Q: What surface of the target does the binder cover?

A: The binder, a nanobody, covers a helical face of a bacterial GAF domain-containing protein, where hydrophobic side chains lie among charged ones. The structures are models, so every effect on binding is a prediction.

Q: These are the sequences, each numbered sequentially.

Target: MKKTEALKQMNRQLESLIAGEKNTIANLSNAAALLAHQLPDVSWAGFYLYDRQADHLVLGPFQGKPACIRIPNGKGVCGAAFAKKETLIVGDVHTFKGHIACDADSNAEIVIPLEKDGIYFGVLDIDSTTHHRFDQVDQLYLEDFVRILIENIDVLSVIEVY

Starting nanobody: QVQLQESGGGLVQAGGSLRLSCAASGTNFRNYPMGWYRQAPGKEREFVAAINWLKTKVYADSVKGRFTISRDNAKNTVYLQMNSLKPEDTAVYYCAVDGFLSSDDDFPDYWGQGTQVTVSS

Predicted starting complex, target first:
């Protein structure tokens, strides 16, 4: 199956999977599981959600090895992506200044901010043990994955919990 | 339902430029990735370029550096600026929404009627 076909199929599966479901934790949990199951060469996929009072990203639903629970805003790839409000692709995390090594086997990473109606409330984080695993094709379709997911999330309910 | 309207095709000399436009309309189109495909006579339809609502862009190797895709989200319009055109760029160019409601493999879920681009020597 071609890379673009697989990514599009995964996004169709996400849309069907979350259709009619309003529970944010369920949707994020299933989204993380879908990413981990459908993407080749992924060692970790999950979410960090922003705690406004502490100014930290806090571990949300995920698939993979145990991870860092809290990441300061601006720190690591996740914190940098959140602070810059843009997707970051890192081909080799060991060359990233300020990298937070939650998993020593992780080599490549893509982090996509979660945003709805001007409110940034977290990130999607996906890791691989393969260097340079993620490229602009991945970025294009994973950003669309996030858009599909967020359409079914009530951002205010997420902010109230964290 | 998404409806797509291409424009901007025509005849141009090699080395010239054209700008294609594609306006998308529909009440629930969901801002899926949009892009361009082309089909030359006797050949399979091939990918040219894609862009998402965050303006992340991907190009086929054959057009990289010569073609630029862009998007005006307010107008729901995608553009393809084609520079340094070659005779091998001659094809019908199709605007597409690279949506996720179809079972087709690499083909987009929705596309327009196409616009002819002819590049003469």
């Amino acid at each position: 199956m071609k890379k673009t076909e697989a990514l599009k199929q995964m996004n169709r599966q996400l849309e069907s999977l979350i259709a009619g479901e309003k529970n944010t934790i369920a949707n994020l949990s299933n989204a993380a599981a879908l990413l981990a199951h459908q993407l080749p060469d992924v060692s970790w996929a999950g979410f960090y959600l922003y705690d406004r009072q502490a100014d930290h990203l806090v571990l949300g639903p995920f698939q993979g090895k145990p991870a860092c629970i809290r990441i300061p805003n601006g720190k690591g790839v996740c914190g940098a992506a959140f602070a810059k409000k843009e997707t970051l692709i890192v081909g080799d995390v060991h060359t990233f200044k300020g990298h937070i090594a939650c998993d020593a086997d992780s080599n490549a990473e893509i982090v996509i901010p979660l945003e709805k109606d001007g409110i940034y409330f977290g990130v999607l984080d996906i890791d691989s043990t393969t260097h340079h695993r993620f490229d602009q094709v991945d970025q294009l379709y994973l950003e669309d994955f996030v858009r599909i997911l967020i359409e079914n999330i009530d951002v205010l309910s997420v902010i109230e919990v964290y | 339902q998404v409806q797509l309207q291409e424009s901007g095709g025509g005849l141009v000399q090699a080395g010239g430029s054209l700008r294609l436009s594609c306006a998308a309309s529909g009440t629930n189109f969901r801002n899926y990735p949009m892009g361009w495909y082309r089909q030359a006579p006797g050949k399979e339809r091939e990918f040219v370029a894609a862009i998402n609502w965050l303006k992340t862009k991907v190009y086929a190797d054959s057009v990289k550096g010569r073609f630029t895709i862009s998007r005006d989200n307010a107008k729901n319009t995608v553009y393809l600026q084609m520079n340094s055109l070659k005779p091998e760029d001659t094809a019908v160019y199709y605007c597409a929404v690279d949506g996720f409601l179809s079972s087709d493999d690499d083909f987009p879920d929705y596309w327009g009627q196409g616009t002819q681009v002819t590049v003469s020597s």

The first step is V58→F in the nanobody's CDR2, where valine rests against target Q136, V137 and L140. Where does the variant stand relative to the start?

A: Far behind in predicted binding, with no reliable pose. The ring is probably too bulky here.

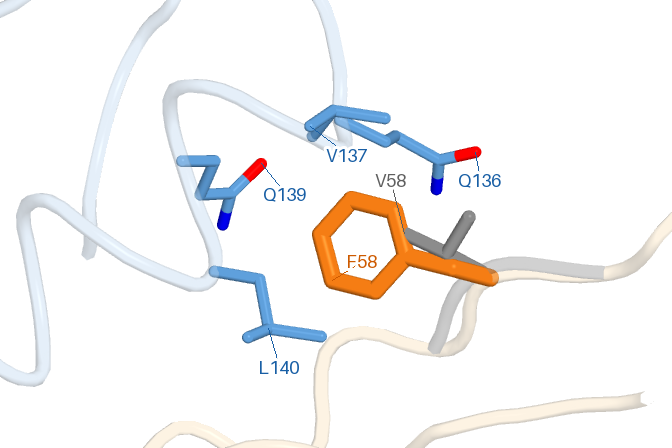
V58→F overlaid on the earlier pose by Q136, V137 and L140, with the old side chain gray, the new orange and target residues blue. Here and below, any dashes link polar atoms that lie close in one sampled model; some don't hold up in repeat predictions, and the text doesn't count them.

Q: I51→F and T56→D come together in CDR2. I51 grazes target L140; T56 touches it and hydrogen-bonds to target Q139 and E143. Is the predicted binding tighter or looser?

A: Far looser, the models predict, and the pose is uncertain. Aspartate may repel target E143, though either mutation could be responsible.

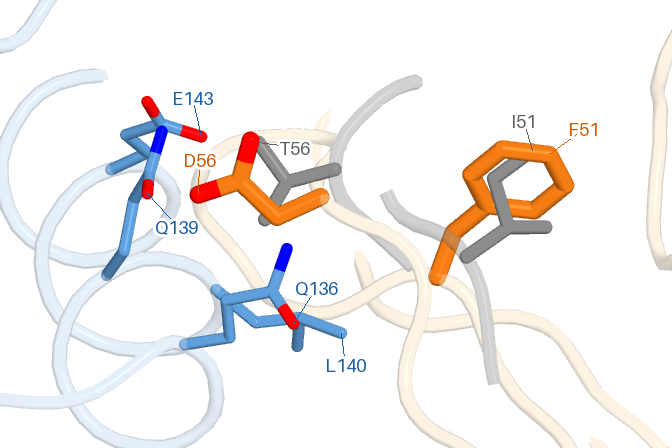
I51→F and T56→D overlaid on the earlier pose near Q139, L140 and E143.

Q: Y32 in CDR1 leans on target R147. Would Y32→H, with I51→R beside target L140, be expected to raise or lower binding?

A: Lower it, the models suggest. No dependable pose emerges to explain why.

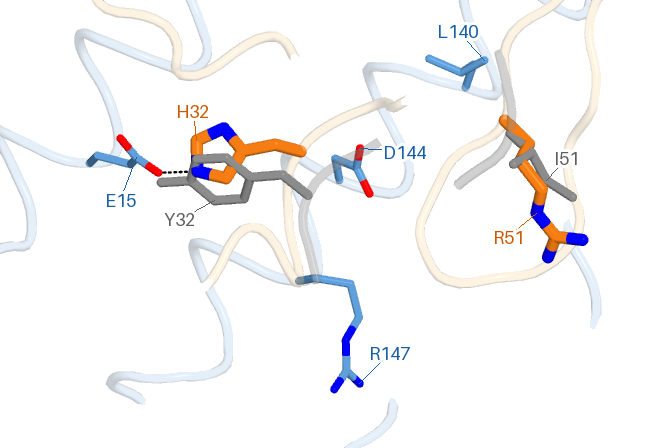
Y32→H and I51→R with target L140, D144 and R147.

Q: D98 in CDR3 forms a salt bridge with target K8 and a hydrogen bond with target Y141. Gain, loss or no change from D98→E?

A: A predicted gain, making this the current lead. The contacts are the same; the longer side chain perhaps reaches them more comfortably.

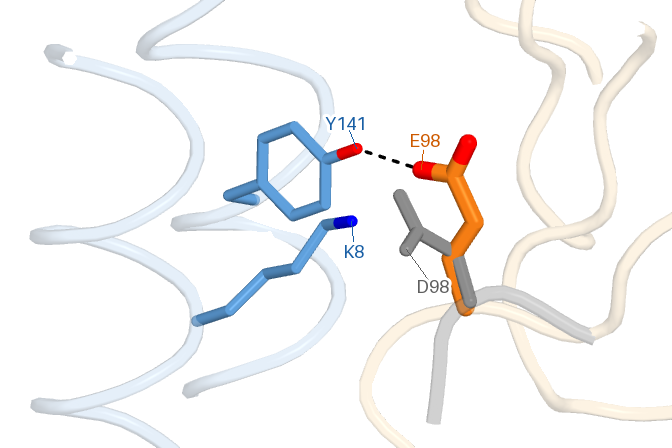
D98→E with target K8 and Y141.

Q: In CDR3, F100 has no lasting contact and L101 touches target R12. Does F100→Y with L101→S hurt predicted binding?

A: No, it helps greatly in the models, and both carry forward. Y100 nestles against target K8, N11, R12, Y141, D144 and I148, hydrogen-bonding to N11 and D144. S101 makes no stable contact, binder D106 pairs with target K2, and E98 loses its bond to Y141. The hydroxyl plausibly anchors the ring, although serine may also help reshape the loop.

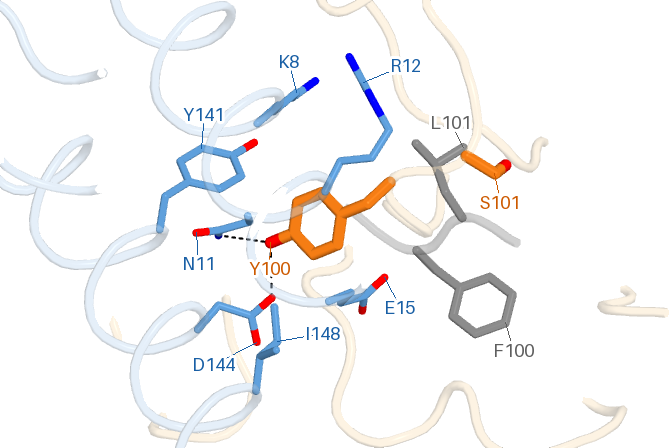
F100→Y and L101→S with target K8, N11, R12, Y141, D144 and I148.

Q: N52 in CDR2 rests on target L140 and hydrogen-bonds to its backbone and to target E143. Where does N52→K stand against the current lead?

A: Far behind, by prediction, without a trustworthy pose. Despite the nearby acid, lysine probably cannot reproduce asparagine's short-range bonds.

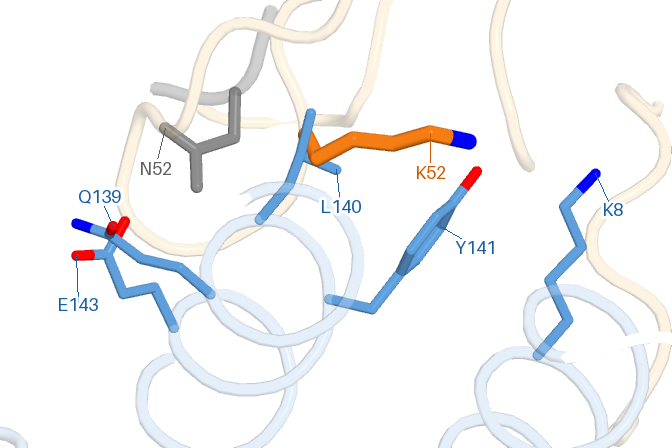
N52→K overlaid on the earlier pose near L140 and E143.

Q: T56 bonds to target Q139 and E143, while D105 in CDR3 touches target E5 and makes a backbone hydrogen bond with target K8. Is T56→I with D105→E modelled as tighter or looser?

A: Predicted to be much looser, with no settled pose. Isoleucine lacks threonine's hydroxyl, a plausible cause, but D105→E may contribute.

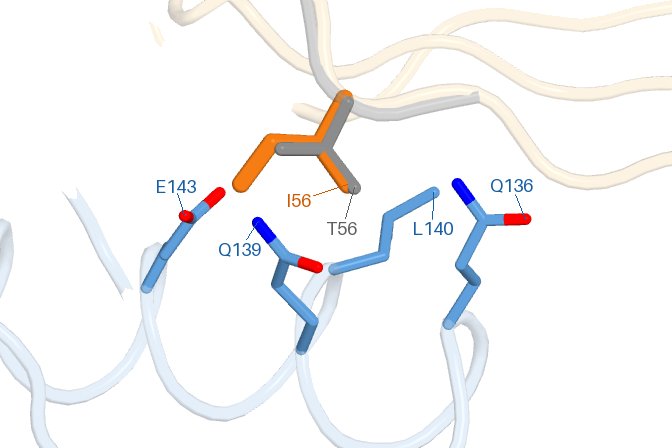
T56→I overlaid on the earlier pose near Q139, L140 and E143.

Q: In CDR1, Y32 contacts target R147, and P33 sits on target L140 and D144. Would Y32→E with P33→S be predicted to raise or lower binding?

A: Neither; it is expected to stay about the same, so the current lead remains. E32 loses contact, while S33 hydrogen-bonds to target D144. Binder Y37 and W53 gain bonds to target K8 and E143, but the Y100–N11 and D106–K2 links to the target disappear. These changes may cancel.

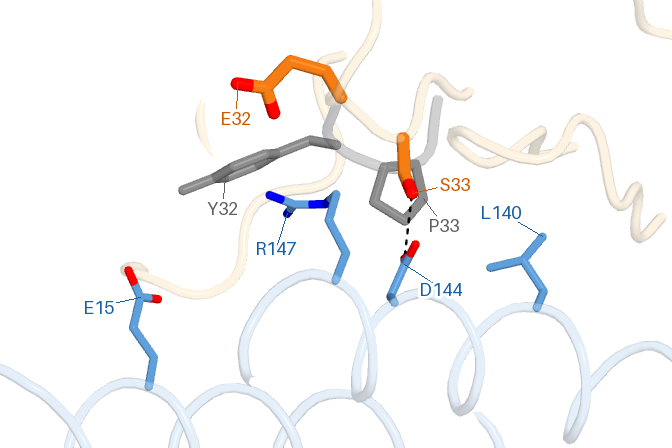
Y32→E and P33→S with target L140, D144 and R147.

Q: Gain, loss or no change from P33→V alone, replacing that proline on target L140 and D144?

A: A large predicted loss. Valine keeps both contacts and adds target Y141, but Y32 leaves target R147, and the same Y100 and D106 links vanish. In this sequence, losing proline may shift the loop.

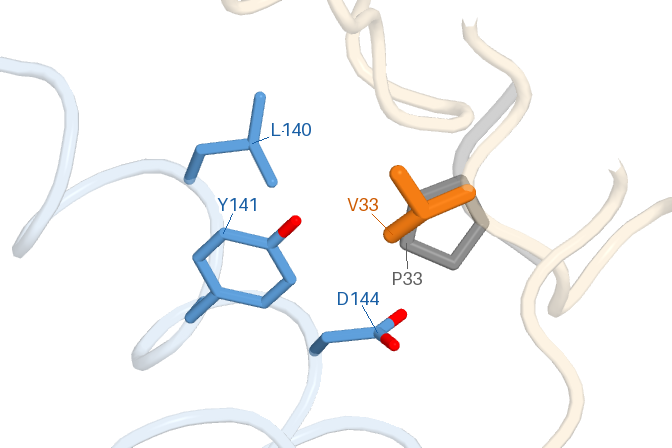
P33→V with target L140, Y141 and D144.

Q: D109 in CDR3 has no regular target contact. Is D109→E expected to hurt binding?

A: Yes, it is predicted to. Glutamate makes no contact either, yet P33, W53 and Y100 lose their packing against target L140, R147 and K8 respectively. That suggests an indirect effect through loop shape.

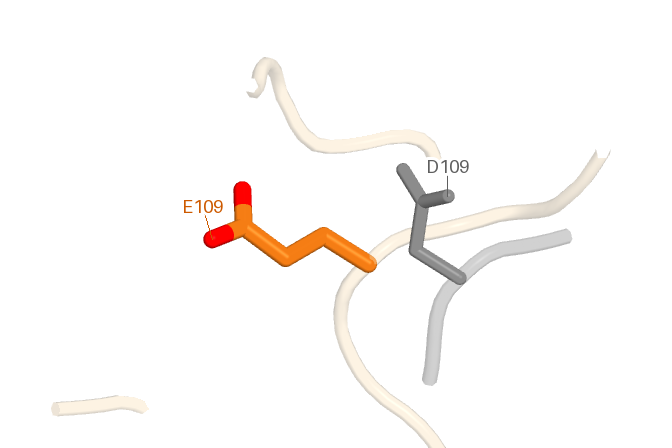
D109→E, with no target residue close enough to draw.

Q: N31 in CDR1 touches target R147 and makes a backbone hydrogen bond with it. P33 lies on target L140 and D144. Where does N31→I with P33→V stand?

A: Ahead in predicted binding, and it becomes the current lead. I31 only brushes R147 and V33 keeps L140. Y32 adds target D144 and I148, and E98 forms a salt bridge with target R12, while D106 loses its own. Since P33→V alone fares badly, N31→I makes the difference alongside valine, perhaps by repositioning Y32.

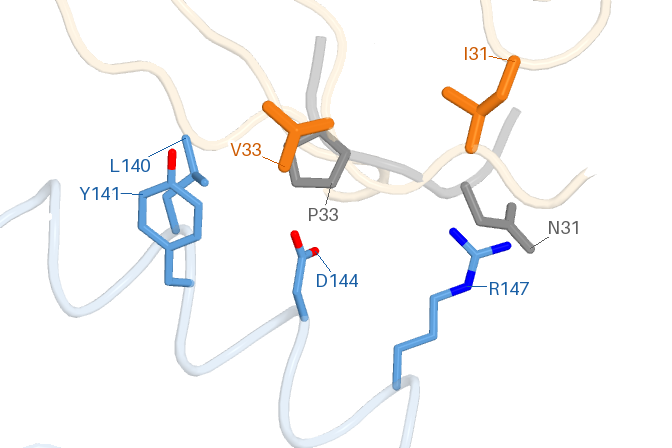
N31→I and P33→V with target L140, D144 and R147.

Q: Y100 fills the patch between target K8 and I148, bonding to target D144; F107 in CDR3 skims target R12. Is Y100→N with F107→N predicted to be tighter or looser?

A: Much looser in the models. N100 bonds to target E15 instead, N107 has no persistent contact, and E98 loses its bridge to R12. Asparagine is probably too small to replace the ring, though the mutations are not separated.

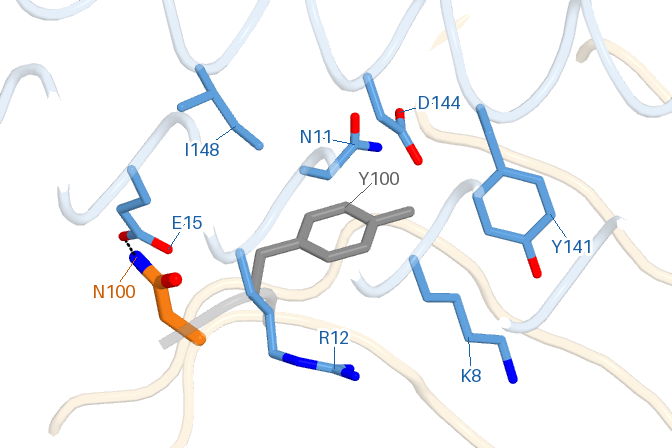
Y100→N with target R12, E15, D144 and I148.

Q: I31 only brushes target R147. Would I31→L be expected to raise or lower binding?

A: Lower it, by prediction. Leucine loses that faint contact, while V33 gains target Y141. The contacts explain little; isoleucine's branching may suit the loop better.

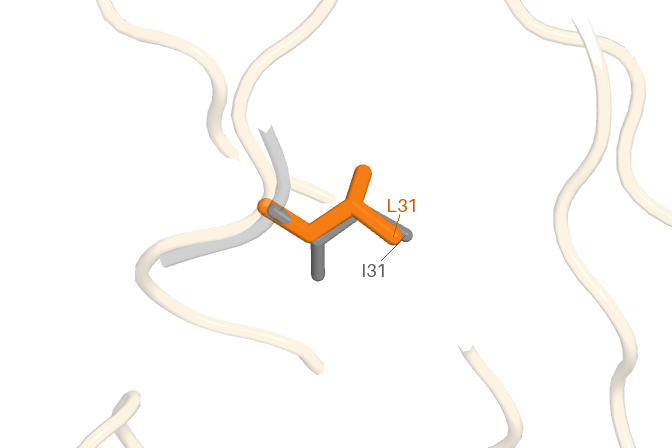
I31→L, with no target residue close enough to draw.

Q: W53 in CDR2 lies against target R147. Gain, loss or no change from W53→Y?

A: Essentially no predicted change, so tryptophan stays. Tyrosine keeps the contact, suggesting either aromatic face suits the arginine.

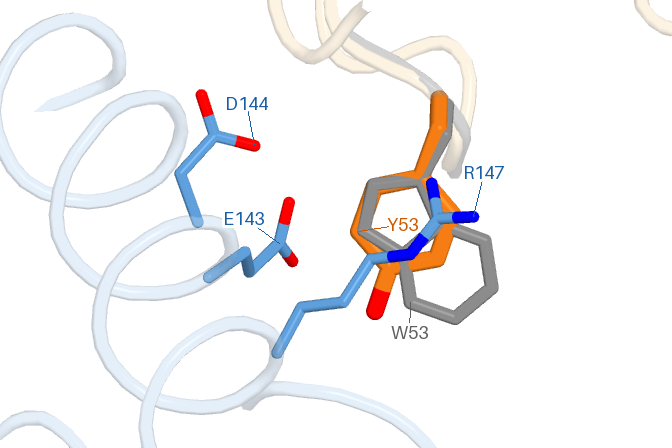
W53→Y with target E143, D144 and R147.

Q: Y32 covers target D144, R147 and I148, next to Y100's broad patch. Does Y32→S with Y100→L hurt modelled binding?

A: Yes, severely, by prediction. S32 only hydrogen-bonds to D144, L100 retains just D144 and I148, and E98 loses its bridge to target R12. Removing both rings probably leaves too much surface uncovered.

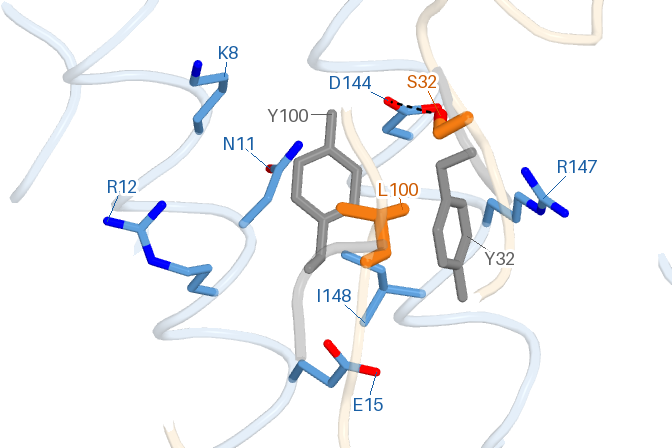
Y32→S and Y100→L with target R12, D144, R147 and I148.

Q: R30 in CDR1 just reaches target E151, and Y100 spans its patch around target D144. Where does R30→V with Y100→T stand?

A: Behind in predicted binding. V30 loses contact and T100 touches only target E15 and I148. D109 gains a salt bridge with target K8, while E98 loses its bridge to target R12. The missing ring is again a likely cause, though R30→V may share responsibility.

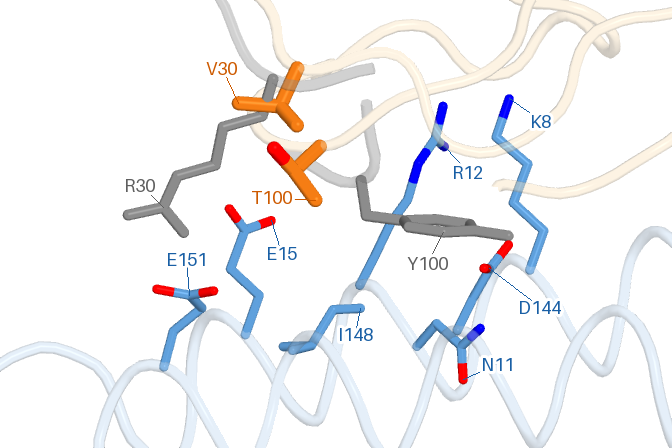
R30→V and Y100→T with target E15, D144, I148 and E151.

Q: Which design is best overall?

A: The one carrying N31→I, P33→V, D98→E, F100→Y and L101→S. It is predicted to bind far better than the start, with a confidently modelled interface.

Final nanobody: QVQLQESGGGLVQAGGSLRLSCAASGTNFRIYVMGWYRQAPGKEREFVAAINWLKTKVYADSVKGRFTISRDNAKNTVYLQMNSLKPEDTAVYYCAVEGYSSSDDDFPDYWGQGTQVTVSS

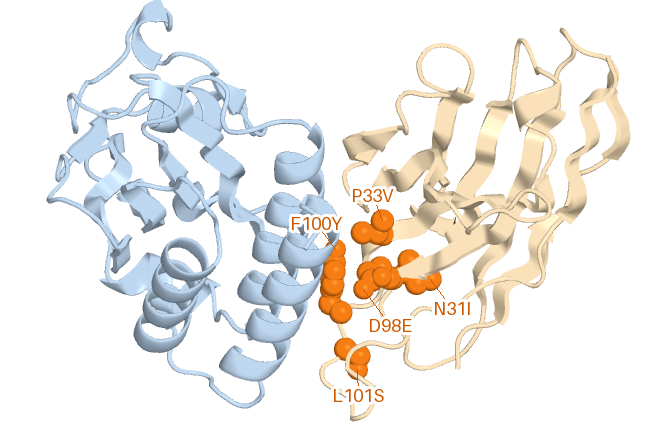
The final complex, with the target pale blue, the nanobody pale orange and changed side chains as orange spheres.

Q: What does this target want from a binder?

A: The predictions favor tyrosine at 100, spanning both helices and bonding to target D144, and glutamate at 98 near target K8 and R12. Around target L140 and E143, they favor compact CDR2 residues: N52 and T56 for hydrogen bonds, V58 and L54 for packing. Target R147 suits tryptophan or tyrosine at 53, with Y32 alongside, and V33 is favored in company with I31.

They argue against bulk at 58, lysine at 52 and lengthening D109. Replacing I51, T56 or Y100 also looks unfavorable, although those changes always come paired with another mutation.